# Designing a minibinder against a hemerythrin-like protein

Our target was a hemerythrin-like domain-containing protein from Lentisphaerota, possibly just one domain of it. The site was a largely helical surface mixing nonpolar and charged side chains.

Target sequence: MNSRNHTWIRSGVELVDEQHKEYFRRLDILLGMMEKSELNDYELRRSFDFFRSYAVVHFDTEELLMKISSYPETEGHMRTHEFFSETIERMAEELSVSRDISLVAEELKVFLTGWLEDHIETFDLKLTKFLKERVLANELKDS

Our starting binder, 68 residues in two helices: SPDEITKAALKFMIKILEEILKNLAKEFREAMEDSDDDDNDDFREFIERMIEIVIRMIKRLREMLKEL

Folding the sequences together gives this model.
Amino acid sequence: MNSRNHTWIRSGVELVDEQHKEYFRRLDILLGMMEKSELNDYELRRSFDFFRSYAVVHFDTEELLMKISSYPETEGHMRTHEFFSETIERMAEELSVSRDISLVAEELKVFLTGWLEDHIETFDLKLTKFLKERVLANELKDS
Amino acid sequence: SPDEITKAALKFMIKILEEILKNLAKEFREAMEDSDDDDNDDFREFIERMIEIVIRMIKRLREMLKEL
Repeated sequence: MNSRNHTWIRSGVELVDEQHKEYFRRLDILLGMMEKSELNDYELRRSFDFFRSYAVVHFDTEELLMKISSYPETEGHMRTHEFFSETIERMAEELSVSRDISLVAEELKVFLTGWLEDHIETFDLKLTKFLKERVLANELKDS
Repeated sequence: SPDEITKAALKFMIKILEEILKNLAKEFREAMEDSDDDDNDDFREFIERMIEIVIRMIKRLREMLKEL
């Protein structure tokens, strides 16, 4: 079971793998605060800020890799990035008007846990496989 | 020849990494200009780690290229 998590964490492109590790590290922090009933408005807002900013960096990285490599599935991949960003912004607006942050926090948890794992397993692994076949990324990982 | 294919792949990867580094530097400068510096320390640290990784990757690729 855990070997599958190691598989998607290790695409073989170090830059992308480290970005995915950071995503899951911050998600684990959010989940831990929710499990212990320690999540307040400030920490939830900080979580939204992190994932919003993370998306800019991570998606810009992948979109550049797709553009320079002429990745054939660029349009479909970019649509998933747009969907994530729109969803994060909608939930952030819900937080700004909500009197019950628990509902917004649960929405964020479900989204981050499910959608981005599917994105990594489907879209990002296809991209990194394409990049490795075009460039010798495995040797770069070892150094 | 296998060496020529390897050289072309290394040069292509360096080019990609250099462009990624330019974008990371831009994101870092924009984050520093945010009036909300104390709330963005985690993000700036993340960007700095990415920059360090990319610089190390470029250095290693250039060393490999010299050995071919």

We neither made nor tested any binder, so every structure and outcome here was computed. Each candidate carried replacements in the best binder so far, the working design, and was compared with it.

## 1. Positions 43, 60 and 61

With tyrosine in place of Phe43, tyrosine in place of Arg60 and tryptophan in place of Leu61, predicted binding was weaker. Phe43 had rested against target Ser53 and Val57, where an added hydroxyl might fit poorly. The candidate could not be placed reliably, so that remained a guess.

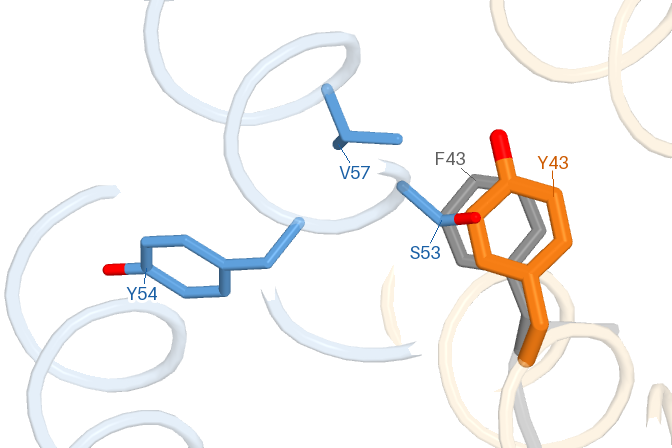
Tyrosine in place of Phe43 near target Ser53, Tyr54 and Val57, with the old side chain gray, the new orange and the target's residues blue. These views use one predicted model apiece and draw its polar contacts as dashes; the discussion ignores those that don't recur across predictions.

## 2. Positions 2, 27 and 60

Should we put lysine in place of Pro2, histidine in place of Glu27 and glutamate in place of Arg60, the prediction said, recognition would improve. Glu27 had sat near the target's equally negative Asp60. Histidine hydrogen-bonded to that aspartate and leaned on target Val57, plausibly outweighing the contacts lost with Arg60. This became the working design.

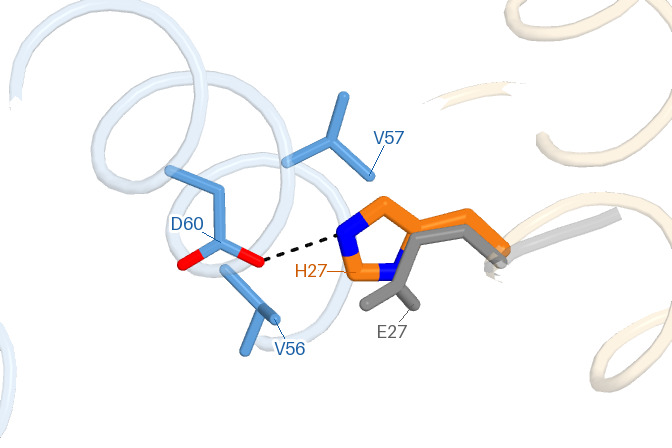
Histidine in place of Glu27, with target Val56, Val57 and Asp60.

## 3. Positions 9, 38 and 57

Introducing glycine in place of Ala9, glutamate in place of Asp38 and serine in place of Met57 left predicted affinity about level. The first two positions had only grazed the target. Serine gave up methionine's contact with target Glu14, while new contacts with target Trp8 perhaps compensated. We kept the working design.

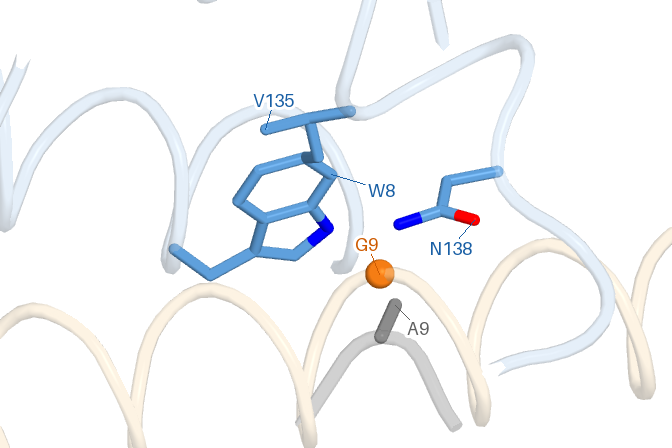
Glycine in place of Ala9, with target Trp8, Val135 and Asn138.

## 4. Positions 19, 46, 53 and 57

Isoleucine in place of both Glu19 and Phe46, lysine in place of Ile53 and tryptophan in place of Met57 shifted predicted binding very unfavorably. No dependable complex emerged. Phe46 had spanned target Gln19, Glu22, Tyr54 and Val57, making its ring one suspect.

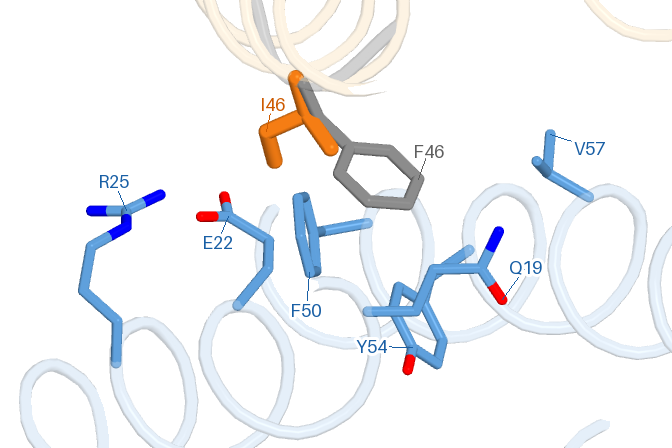
Isoleucine in place of Phe46, laid onto the earlier pose near target Gln19, Glu22, Tyr54 and Val57.

## 5. Positions 8, 39 and 57

Threonine in place of Ala8, leucine in place of Asp39 and glutamine in place of Met57 favored binding in the model. Leucine settled against target Tyr42 and Arg46, which aspartate had only brushed. Glutamine's amide made hydrogen bonds that methionine had not, to target Glu14 and the Ser11 backbone. Either could have helped, and we carried all three forward.

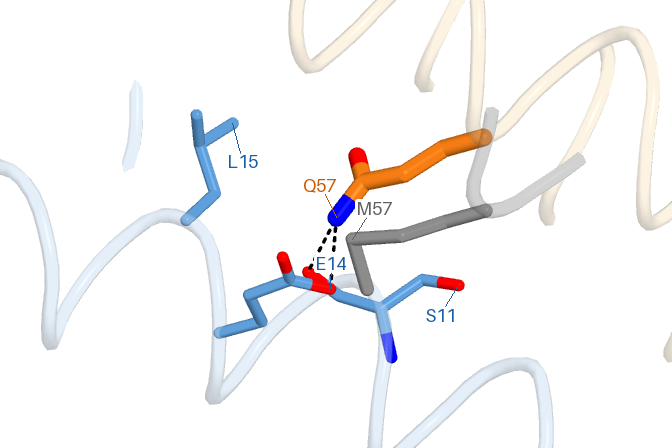
Glutamine in place of Met57, with target Ser11, Glu14 and Leu15.

## 6. Positions 12 and 23

With threonine in place of Phe12 and serine in place of Asn23, the predicted bond was stronger. Threonine lost the ring's contact with target Ile68, and serine, like asparagine, only skimmed target Asp60 and Leu64. The contacts did not explain the gain, but this became the working design.

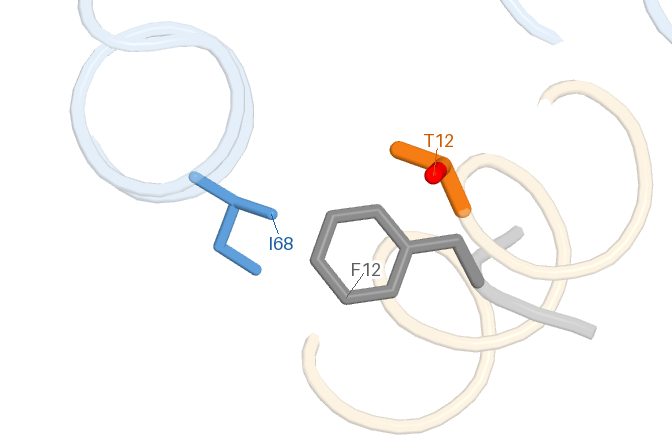
Threonine in place of Phe12, with target Ile68.

## 7. Positions 13 and 39

Were we to put aspartate in place of Met13 and glutamine in place of Leu39, recognition was expected to deteriorate. Aspartate hydrogen-bonded to the target's Thr7 backbone but set a charge against its Trp8, a possible cost. Glutamine kept target Arg46 and lost Tyr42.

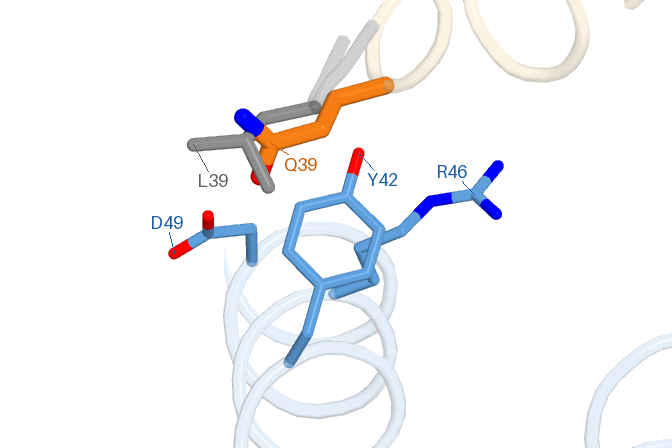
Glutamine in place of Leu39, with target Tyr42, Arg46 and Asp49.

## 8. Positions 23 and 46

Introducing glutamine in place of Ser23 and tyrosine in place of Phe46 lowered predicted affinity. Glutamine hardly reached the target. Tyrosine traded target Gln19 for Phe50, and binder Ile20 slipped off target Leu65. We could not tell which replacement was responsible.

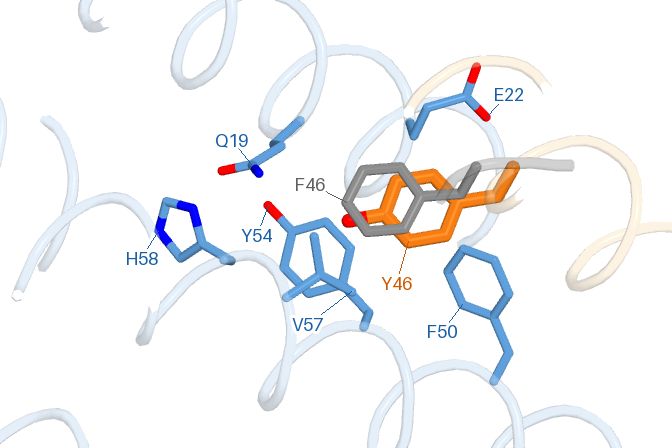
Tyrosine in place of Phe46, with target Gln19, Glu22, Phe50, Tyr54 and Val57.

## 9. Positions 27, 46 and 54

Valine in place of His27, asparagine in place of Phe46 and leucine in place of Val54 moved predicted binding sharply downward. The candidate's placement was uncertain. Valine could not supply histidine's hydrogen bond to target Asp60, and asparagine probably covered too little of the ring's surface.

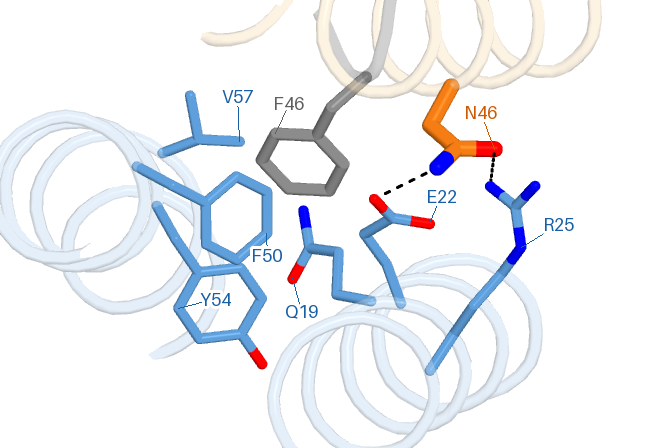
Asparagine in place of Phe46, with target Gln19, Glu22, Tyr54 and Val57.

## 10. Positions 9, 19, 27 and 46

Phenylalanine in place of Ala9, lysine in place of Glu19, serine in place of His27 and threonine in place of Phe46 strongly disfavored modelled binding. Again we had no trustworthy complex, and again both rings were gone, suggesting that small side chains served poorly around target Val57.

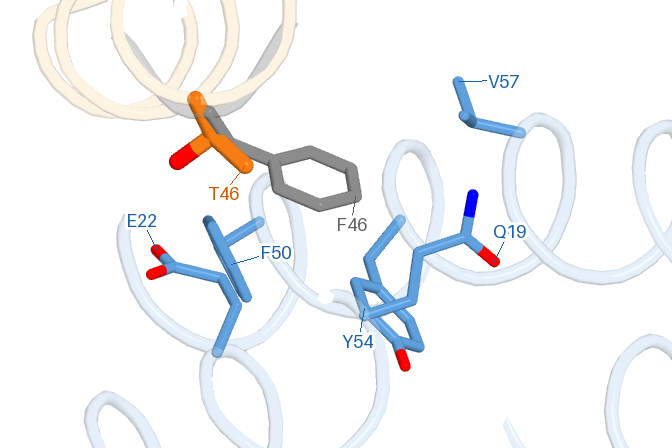
Threonine in place of Phe46, laid onto the earlier pose near target Gln19, Glu22, Tyr54 and Val57.

## 11. Positions 16 and 42

With alanine in place of Ile16 and glutamate in place of Asp42, computed binding was stronger. The longer acid kept the salt bridge to target Arg26 and swapped Arg46 for Arg25, though it neared target Glu22. Alanine lost target Leu65, but binder Thr12 and Lys15 now reached target Ile68, perhaps because the helix could settle closer. We kept both replacements.

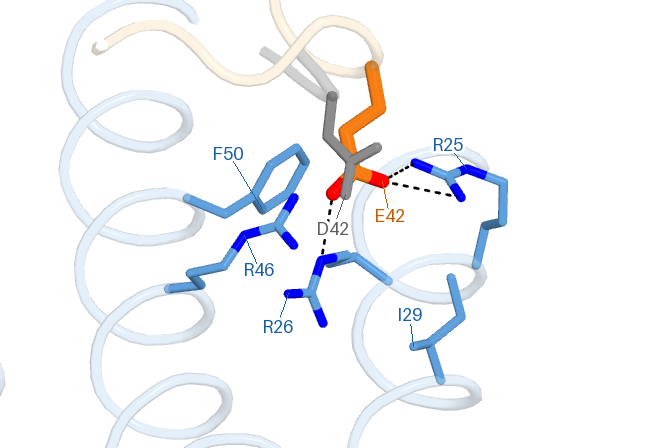
Glutamate in place of Asp42, with target Arg25, Arg26, Arg46 and Phe50.

## 12. Positions 6, 20, 44 and 46

Given glutamine in place of Thr6, valine in place of both Ile20 and Arg44, and tyrosine in place of Phe46, recognition was predicted to improve. Val20 retained target Thr61, Leu64 and Leu65, and Tyr46 retained target Gln19, Glu22 and Tyr54. Gln6 and Val44 made little or no contact. The gain may have come indirectly, as binder Met13 reached target Val135 and binder Asp38 paired with target Arg46. This became the working design.

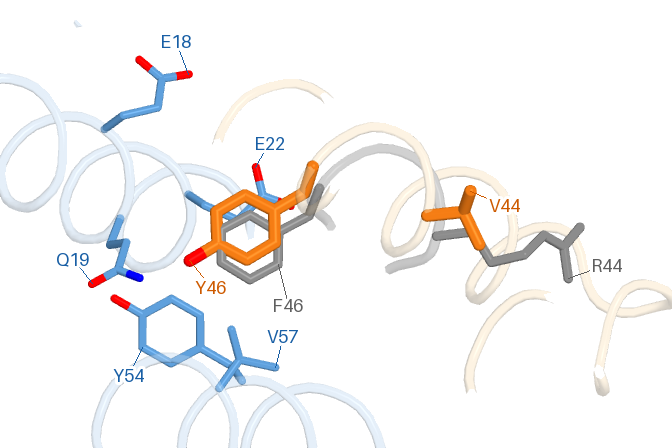
Tyrosine in place of Phe46 and valine in place of Arg44, with target Gln19, Glu22 and Tyr54.

## 13. Positions 39, 42, 46 and 57

Introducing phenylalanine in place of Leu39, leucine in place of both Glu42 and Gln57, and glutamine in place of Tyr46 greatly lowered predicted affinity. Leu42 could not form the salt bridge to target Arg25, and Phe39 lost target Arg46. Gln46 hydrogen-bonded to the target's Glu18 backbone, apparently poor compensation for leaving its Gln19 and Tyr54.

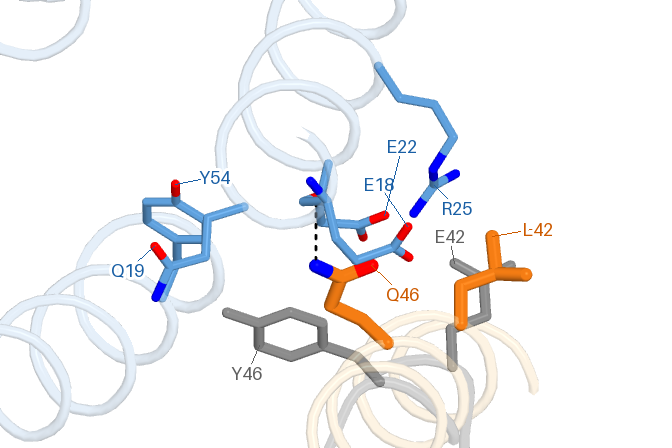
Glutamine in place of Tyr46 and leucine in place of Glu42, with target Glu18, Glu22, Arg25 and Tyr54.

## 14. Positions 9, 37 and 43

Tryptophan in place of both Ala9 and Asp37, with valine in place of Phe43, shifted predicted binding unfavorably. Valine kept target Phe50 and Ser53 but seemed too short for Tyr54 and Val57. The binder moved, and Trp9 took over target Leu131 and Val135 from binder Met13.

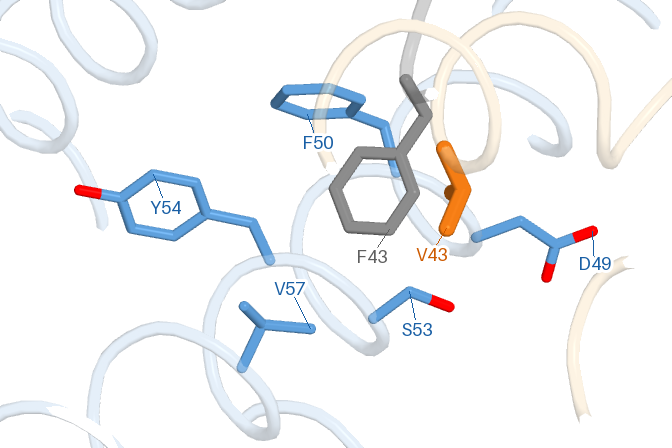
Valine in place of Phe43, with target Phe50, Ser53, Tyr54 and Val57.

## 15. Positions 16 and 37

Leucine in place of Ala16 and glutamate in place of Asp37 heavily disfavored predicted binding. Position 37 had scarcely met the target. Leucine still touched target Leu65 and Ile68, but the binder shifted and its Thr12 and Lys15 left Ile68, suggesting that the extra bulk pushed the helix away.

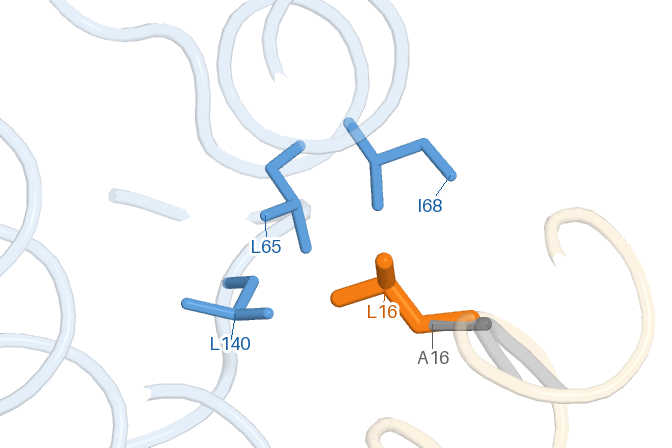
Leucine in place of Ala16 near target Leu65, Ile68 and Leu140, with the old binder laid onto the new pose.

## 16. Positions 13, 39, 46 and 57

With leucine in place of Met13, aspartate in place of Leu39, phenylalanine in place of Tyr46 and serine in place of Gln57, predicted binding was about as strong as before. Phenylalanine kept tyrosine's partners, so the hydroxyl looked dispensable. Asp39 formed salt bridges with target Arg26 and Arg46, perhaps offsetting Leu13's looser contact and the bridge lost by binder Asp38. The working design stayed.

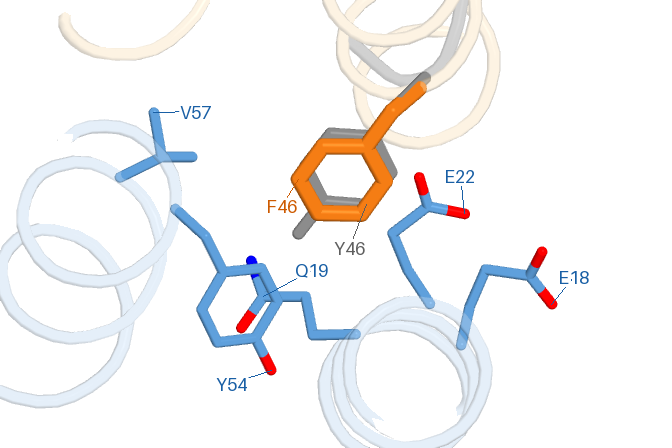
Phenylalanine in place of Tyr46, with target Gln19, Glu22 and Tyr54.

## What this target wants

Candidate 12 was best overall, combining its replacements with those of candidates 2, 5, 6 and 11. Its predicted binding far exceeded the starting binder's, with a confidently modelled interface.

Final sequence: SKDEIQKTALKTMIKALEEVLKSLAKHFREAMEDSDDDLNDEFVEYIERMIEIVIRQIKELREMLKEL

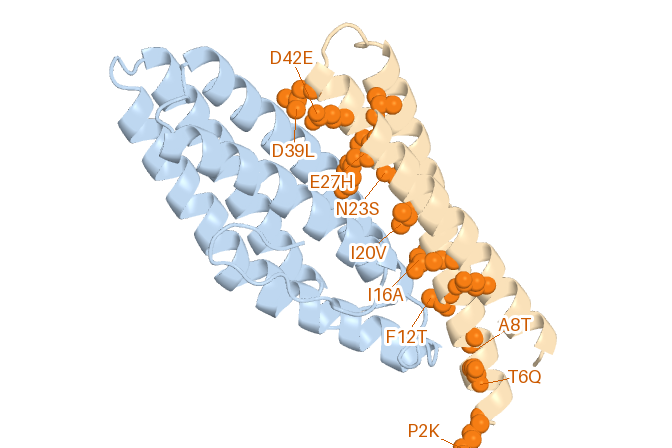
The final complex, with the target pale blue, the binder pale orange and side chains that differ from the start as orange spheres.

Replacements always came in groups, so these lessons are inferences. The predictions favored phenylalanine at binder position 43 and phenylalanine or tyrosine at 46, both against target Tyr54. They favored histidine at 27, facing target Asp60, and a small residue at 16, beside target Leu65 and Ile68.

Nonpolar binder residues supplied further contact: Met13 at target Leu131 and Val135, Val20 at target Leu64 and Leu65, and Met50, Ile53 and Val54 around target Leu15. Binder acids at 38 and 42 met target Arg46 and Arg25, while binder Arg49 and Arg56 met the target's Glu14, Glu18 and Glu22. Position 39 appeared to accept leucine or aspartate.

The predictions argued against losing the ring at binder position 43 or 46, crowding position 16, removing the acid at 42, or setting a negative charge opposite target Asp60.